Shaping a nanobody against a ribbon-helix-helix protein

The target was a ribbon-helix-helix domain-containing protein from Ignavibacteriota, possibly just one domain of it: MIKKIITTVLDPEVKDKLYKYSQENYIPAGKIVANSINEFNNSIKTNRDYKLKFNDFDRIKTETFNCSITEDLFKIVVELSTNLGISKRLLLREIITDFVTQKL

The starting nanobody, numbered sequentially along its chain: QVQLQESGGGLVQAGGSLRLSCAASGSSFPFNLMGWYRQAPGKLRELVAAINITGFKMYADSVKGRFTISRDNAKNTVYLQMNSLKAEDTAVYYCNALLANDDRAKRYWGQGTQVTVSS

In silico complex, binder last:
């Protein structure tokens, strides 16, 4: 299975919470990210949750975050970023931040 | 200083139409995403429609086929044509705009305009 590396930035507390959850539950970080992408995509498609409320994001005290996702998920990220008119980096920052703060 | 000015709200009978407008000032760049949200008393604010800079449109299922979003990039203005209005469309409608650059984003909100649909 071919994987794609994605890159974004996260607030340190979001990144810390993601890795803590990963360690405590024995779930690779990449799977947590995959779940976040799928959940966001489903909420857009079904209009159940209407999660187009992006957080205000600056660059103060951010940390780089990388992980591997499947090519199919990468294509979803590309399509969403194109439709929303924003970069993949910003889209991933929102998706991951929202998932970690609201679901974990 | 970005400001969003809504207009076009009011009272209308069920089955009627309204056209909302929202003009943005104070930005040298077009907004990546503009749209309309609405909030009825005691409910969460929900997306109604959004439109990106190239004209791609998104709608809540509850308004598809009845509402049409459009934008004029030269005027930095977004419009919502609301047809076949129902009592359940009664809410305060808020204009919203997203300005984004790389991994940074800032979202702006209007003051809101009341739409009331009576039978």

Every structure and binding verdict here came from a computed prediction, not from a measurement.

Round one tried Arg104Tyr in the binder's CDR3, and predicted affinity fell. The arginine had rested against the target's Asp58 and Arg59, whereas the tyrosine only grazed Phe57, Asp58 and Leu90. In this setting, the ring seemed to fit less closely than the flexible chain.

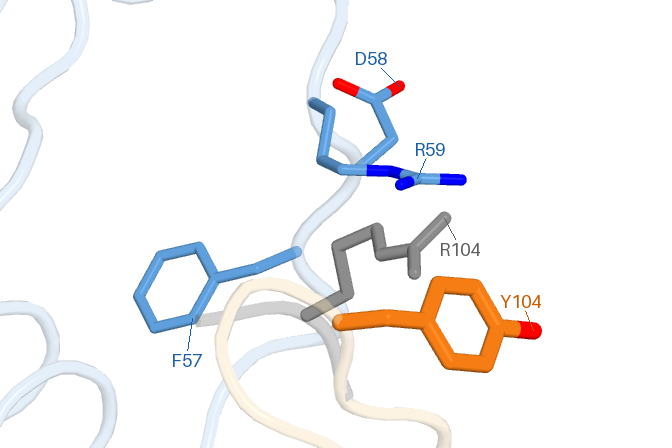
Arg104Tyr beside the target's Phe57, Asp58 and Arg59, with the old side chain gray, the new one orange and target residues blue. Only one of the repeated predictions is pictured each time, with dashes for its possible hydrogen bonds; the description keeps to bonds found in a majority of the models.

Asn32Val, in CDR1, gave a poorer predicted binder. The asparagine had hydrogen-bonded to the backbone of the target's Gly85, something a valine side chain cannot do. The variant could not be placed reliably, so blaming that bond is an inference.

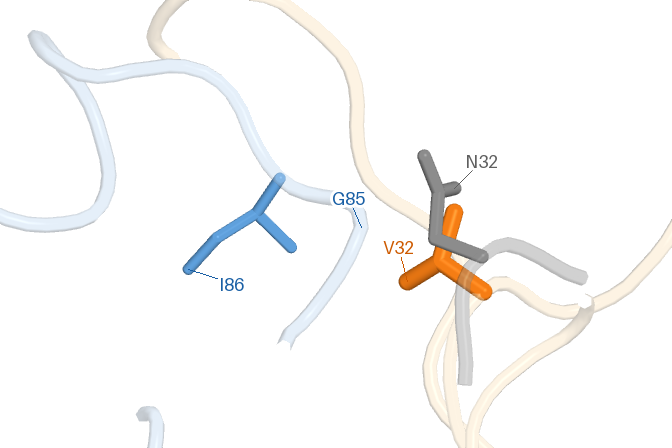
Asn32Val near the target's Gly85 and Ile86.

Round three, Asn32Ser + Asp102Tyr, was predicted to weaken binding. The shorter serine lost the bond to the target's Gly85. In CDR3, Tyr102 kept a backbone hydrogen bond to the target's Ser87 but merely leaned on Arg89, where aspartate had formed a salt bridge. Either loss could have mattered.

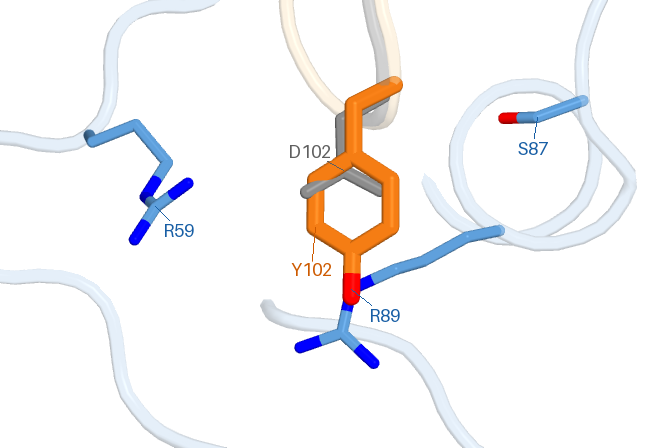
Asp102Tyr with the target's Arg59, Ser87 and Arg89.

With Ala105His, predicted affinity fell sharply. This CDR3 alanine had paired its backbone with that of the target's Phe57 while its methyl group sat against Leu90. No dependable binding arrangement emerged for histidine, which suggested a space too tight for a ring.

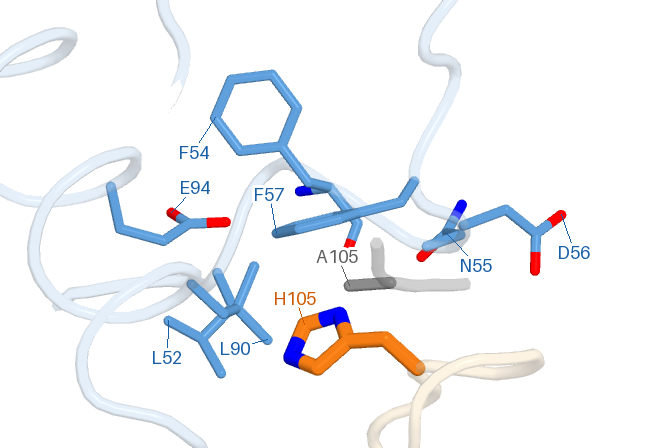
Ala105His among the target's Leu52, Phe54 to Phe57, Leu90 and Glu94.

Tyr59His + Arg104Leu was predicted to diminish binding. In CDR2, position 59 lost its backbone hydrogen bond to the target's Asn47. Leu104 still touched the target's Asp58 but no longer Arg59, and the binder's Asp102 lost its salt bridge to Arg89. The two swaps' effects could not be separated.

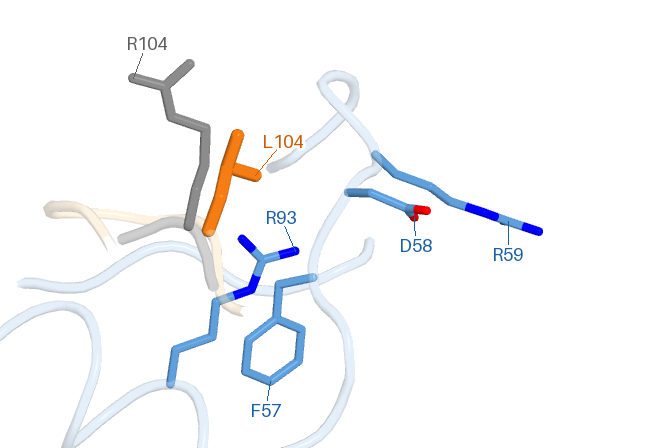
Arg104Leu with the target's Phe57, Asp58, Arg59 and Arg93.

Round six combined Leu33Tyr + Tyr59Thr and was predicted to be damaging. In CDR1, Tyr33 pressed against the target's Leu84 and hydrogen-bonded to its backbone, where leucine had only brushed it. But Thr59 lost the link to the target's Asn47, and backbone bonds to the target's Thr82 and Leu52 disappeared elsewhere, perhaps outweighing that gain.

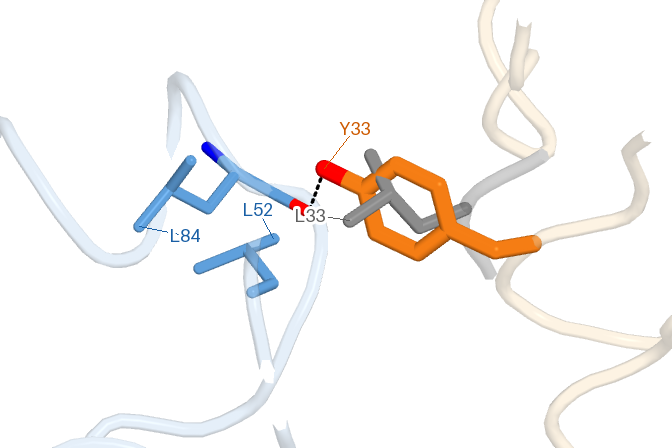
Leu33Tyr near the target's Leu52 and Leu84.

Asn52Ser + Asn101Asp was predicted to strengthen binding and became the baseline. In CDR2, the serine kept a hydrogen bond to the backbone of the target's Asn83, gave up the one to Thr82 and settled against Leu84. The binder's Thr54 now also bonded to Asn83, and its Asn32 and Leu33 met the target's Ile86 and Phe54, respectively. Position 101, in CDR3, had no lasting contact before or after. The smaller serine may have let the loops sit closer, though neither swap was tested alone.

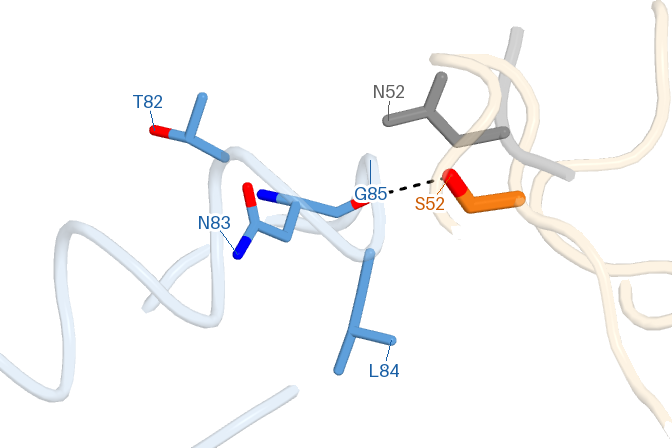
Asn52Ser beside the target's Thr82, Asn83, Leu84 and Gly85.

Predicted affinity dropped with Ile53Tyr + Phe56Ser, both in CDR2. Tyr53 made firmer contact with the target's Gly85 than isoleucine had. However, the binder's Phe56 had covered the target's Ile44, Asn83 and Leu84, and serine reached only Asn83. Uncovering that hydrophobic patch was a plausible cost.

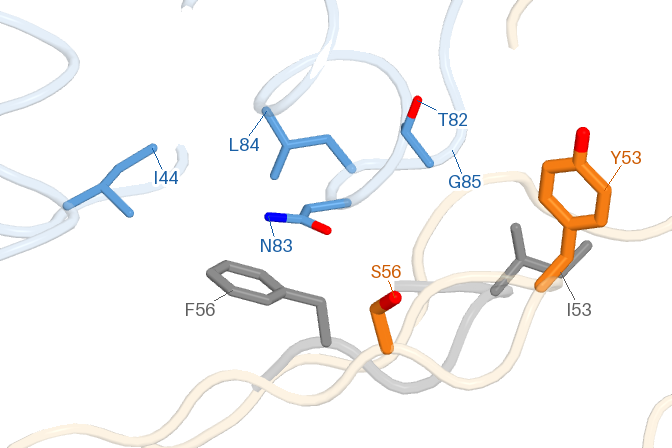
Ile53Tyr + Phe56Ser with the target's Ile44 and Thr82 to Gly85.

Round nine, Met58Phe in CDR2, was predicted to be tolerated, with no real change in binding. The ring kept methionine's contacts with the target's Leu52 and Leu84 and added Ile44 and Tyr50. The contacts did not explain why wider coverage brought no benefit, and the baseline kept methionine.

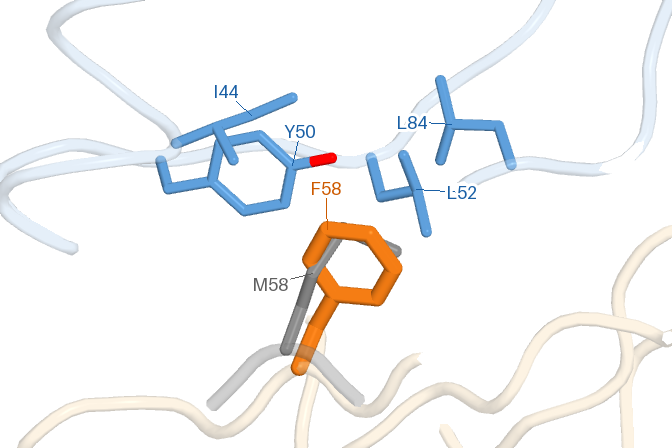
Met58Phe among the target's Ile44, Tyr50, Leu52 and Leu84.

The CDR3 combination Leu98Phe + Asp102Leu + Arg107Val was a poorer predicted binder. Phe98 extended leucine's contact with the target's Phe54 to Ile86 and Leu90. Yet Leu102 forfeited salt bridges to the target's Arg59 and Arg89, and Val107, while keeping a backbone bond to Asp56, could not replace arginine's bond to the Phe54 backbone. Extra hydrophobic contact apparently did not repay the polar losses.

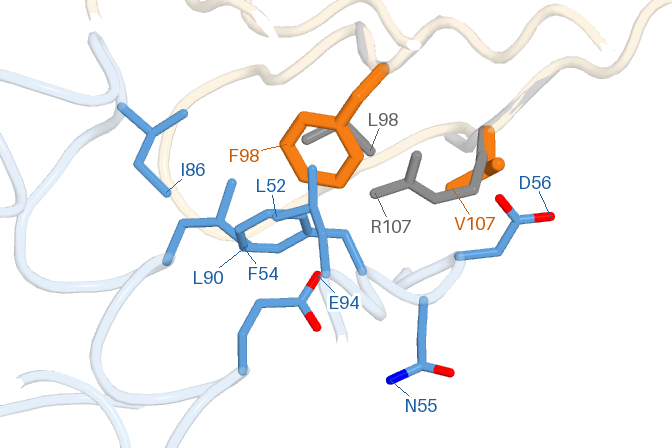
Leu98Phe + Arg107Val with the target's Leu52, Phe54 to Asp56, Ile86, Leu90 and Glu94.

Predicted affinity rose with Leu33Ile + Lys57Leu + Arg104Tyr, and all three entered the baseline. Position 33 shifted from the target's Leu52 and Phe54 to Leu84, while position 57, in CDR2, stayed without a lasting contact. Tyr104 lay against the target's Arg59 but left Asp58. The binder's Asp101 gained a salt bridge to Arg59, although Asp102 lost its bridge to Arg89. Removing two positive charges may have suited this arginine-rich surface. Still, Arg104Tyr alone had lowered predicted affinity in round one, so the gain presumably depended on the other swaps or the changed background.

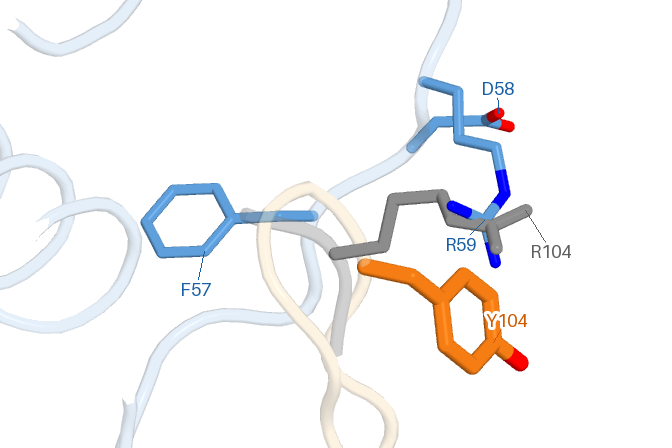
Arg104Tyr with the target's Phe57, Asp58 and Arg59.

Round twelve, Ile53Leu + Asp101Arg + Ala105Gly, was predicted to weaken binding. Leu53 lost a faint touch on the target's Gly85. Arg101 broke the salt bridge to the target's Arg59, putting a like charge nearby. Gly105 preserved the backbone pairing with the target's Phe57 but had no methyl group to nestle against Phe57 and Leu90. Charge and fit may both have contributed.

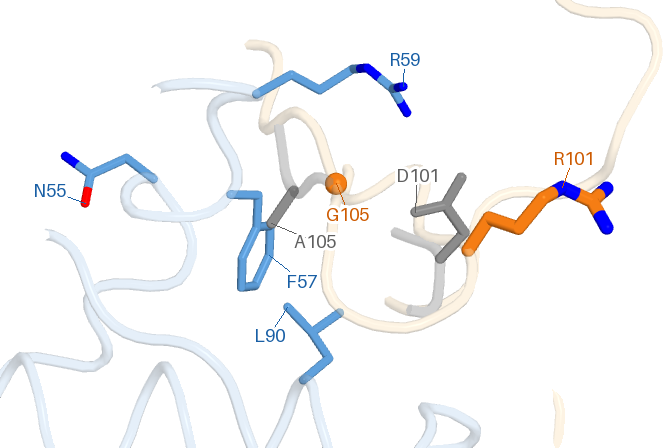
Asp101Arg + Ala105Gly near the target's Asn55, Phe57, Arg59 and Leu90.

Asp101Phe + Tyr104Glu left predicted affinity about level, and the baseline stood. Phe101 abandoned the salt bridge to the target's Arg59, but Glu104 lay against Asp58 and Arg59 and hydrogen-bonded to the latter's backbone. The binder's Asp102 also formed salt bridges with Arg59 and Arg89. Other acidic residues seemed able to cover for Asp101.

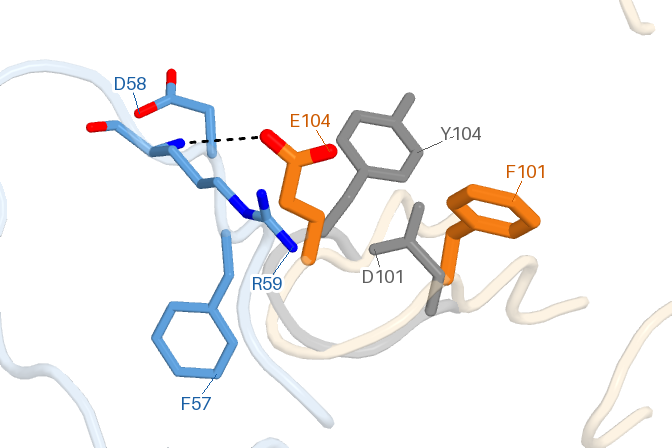
Asp101Phe + Tyr104Glu with the target's Phe57, Asp58 and Arg59.

Arg107Asn, a lone CDR3 swap, was predicted to boost binding and joined the baseline. Arginine had reached the backbone of the target's Leu52. Asparagine bonded to the Phe54 backbone instead, kept its own backbone bond to Asp56 and added a side-chain bond to that residue. The binder's framework Tyr37 also came against the target's Lys53. A short amide, able to donate and accept hydrogen bonds, appeared well matched to this target loop.

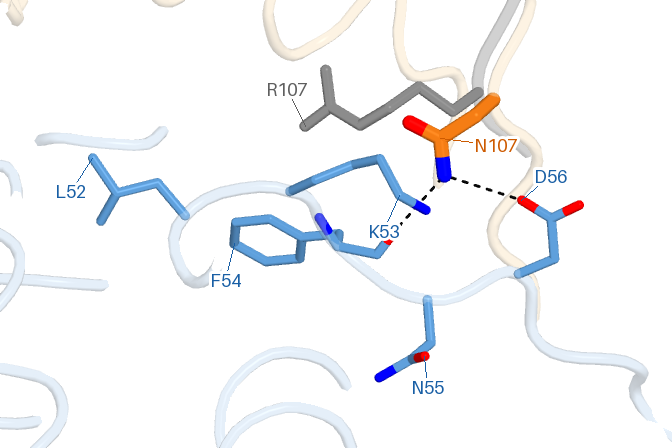
Arg107Asn along the target's Leu52 to Asp56.

Round fifteen, Phe56Asn + Ala105Asp, was predicted to be severely damaging, and the variant found no trustworthy placement. One swap removed the ring covering the target's Ile44 and Leu84, and the other put a charge where a methyl group had met Phe57 and Leu90. Both brought polar groups to hydrophobic spots, a likely cause.

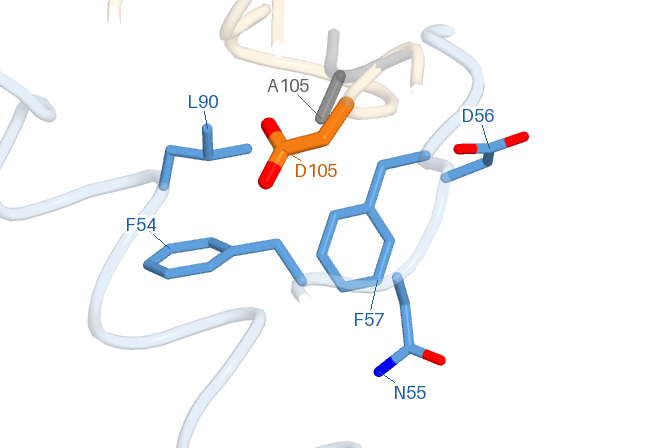
Ala105Asp, laid onto the earlier design's pose, near the target's Phe54 to Phe57 and Leu90.

Asn32Met made a poorer predicted binder. Methionine kept neither the hydrogen bond to the target's Gly85 nor the contact with Ile86, and new contacts from the binder's Ile53 did not compensate. Together with valine and serine, this pointed to a need for asparagine's particular reach and polarity.

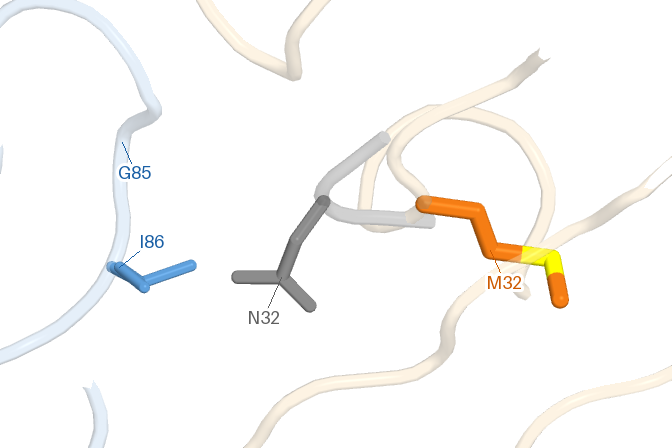
Asn32Met beside the target's Gly85 and Ile86.

Ala100Gly + Asp103Asn + Tyr104His, all in CDR3, was predicted to diminish binding. Gly100 lost a light touch on the target's Ile86, while His104 spread from Arg59 onto Phe57 and Asp58. Asn103 kept its backbone bond to the target's Arg93 and touched Val9, but lacked the charge for a salt bridge to Arg89. That loss may have mattered, even though the binder's Asp102 picked up a bridge to the same arginine.

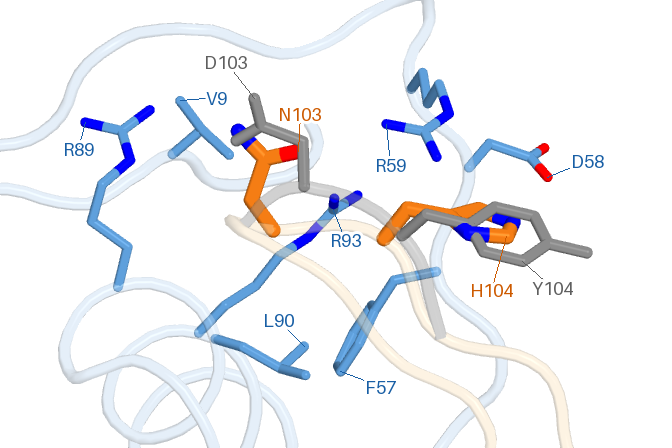
Asp103Asn + Tyr104His with the target's Val9, Phe57 to Arg59, Arg89, Leu90 and Arg93.

With Ser52Trp + Thr54Ser in CDR2, predicted affinity fell steeply. Tryptophan reached the target's Tyr50 and Phe54 as well as Leu84, but lost serine's bond to the Asn83 backbone. The binder's Ser54 held on to Asn83 but let go of Thr82, and its Ile33 and Phe56 lost contact with Leu84 and Asn83, respectively. The bulky ring probably disturbed a close fit, though the threonine swap may have shared the blame.

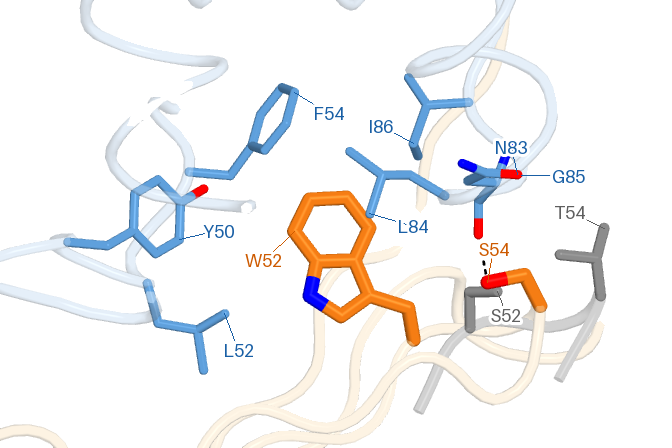
Ser52Trp + Thr54Ser with the target's Tyr50, Leu52, Phe54 and Asn83 to Ile86.

The best design was the round fourteen baseline, carrying Leu33Ile + Asn52Ser + Lys57Leu + Asn101Asp + Arg104Tyr + Arg107Asn. It was a far better predicted binder than the start, with a confidently modelled interface.

Its sequence was: QVQLQESGGGLVQAGGSLRLSCAASGSSFPFNIMGWYRQAPGKLRELVAAISITGFLMYADSVKGRFTISRDNAKNTVYLQMNSLKAEDTAVYYCNALLADDDYAKNYWGQGTQVTVSS

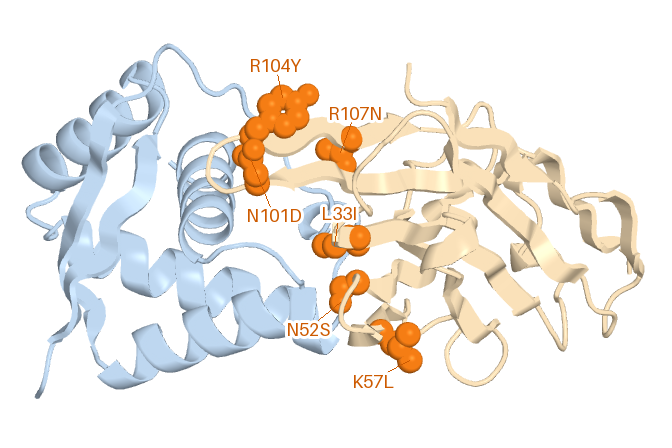
The whole final complex, with the target pale blue, the binder pale orange and side chains that differ from the start as orange spheres.

Against this target, the predictions favored compact polar side chains along exposed backbone: the binder's Asn32, Ser52 and Thr54 at the target's Thr82 to Gly85, and its Asn107 at Phe54 and Asp56. They favored hydrophobic cover from the binder's Ile33, Phe56 and Met58 around the target's Leu84, and from its Leu98 on Phe54. The binder's Ala105 appeared to be just the right size beside the target's Phe57 and Leu90. Acidic residues at binder positions 101 to 103 suited the target's Arg59 and Arg89, although Asp101 could go when glutamate arrived at 104, a position whose preference depended on context.

The predictions argued against replacing the binder's Asn32 or Ala105, and designs also fared worse when they carried bulk at 52, a small polar residue at 56, a positive charge at 101 or no charge at 102 or 103. Most of those lessons came from combined swaps, so they remain tentative. Larger rings often added contacts without raising predicted affinity, which tended to reward a close fit with well-placed hydrogen bonds.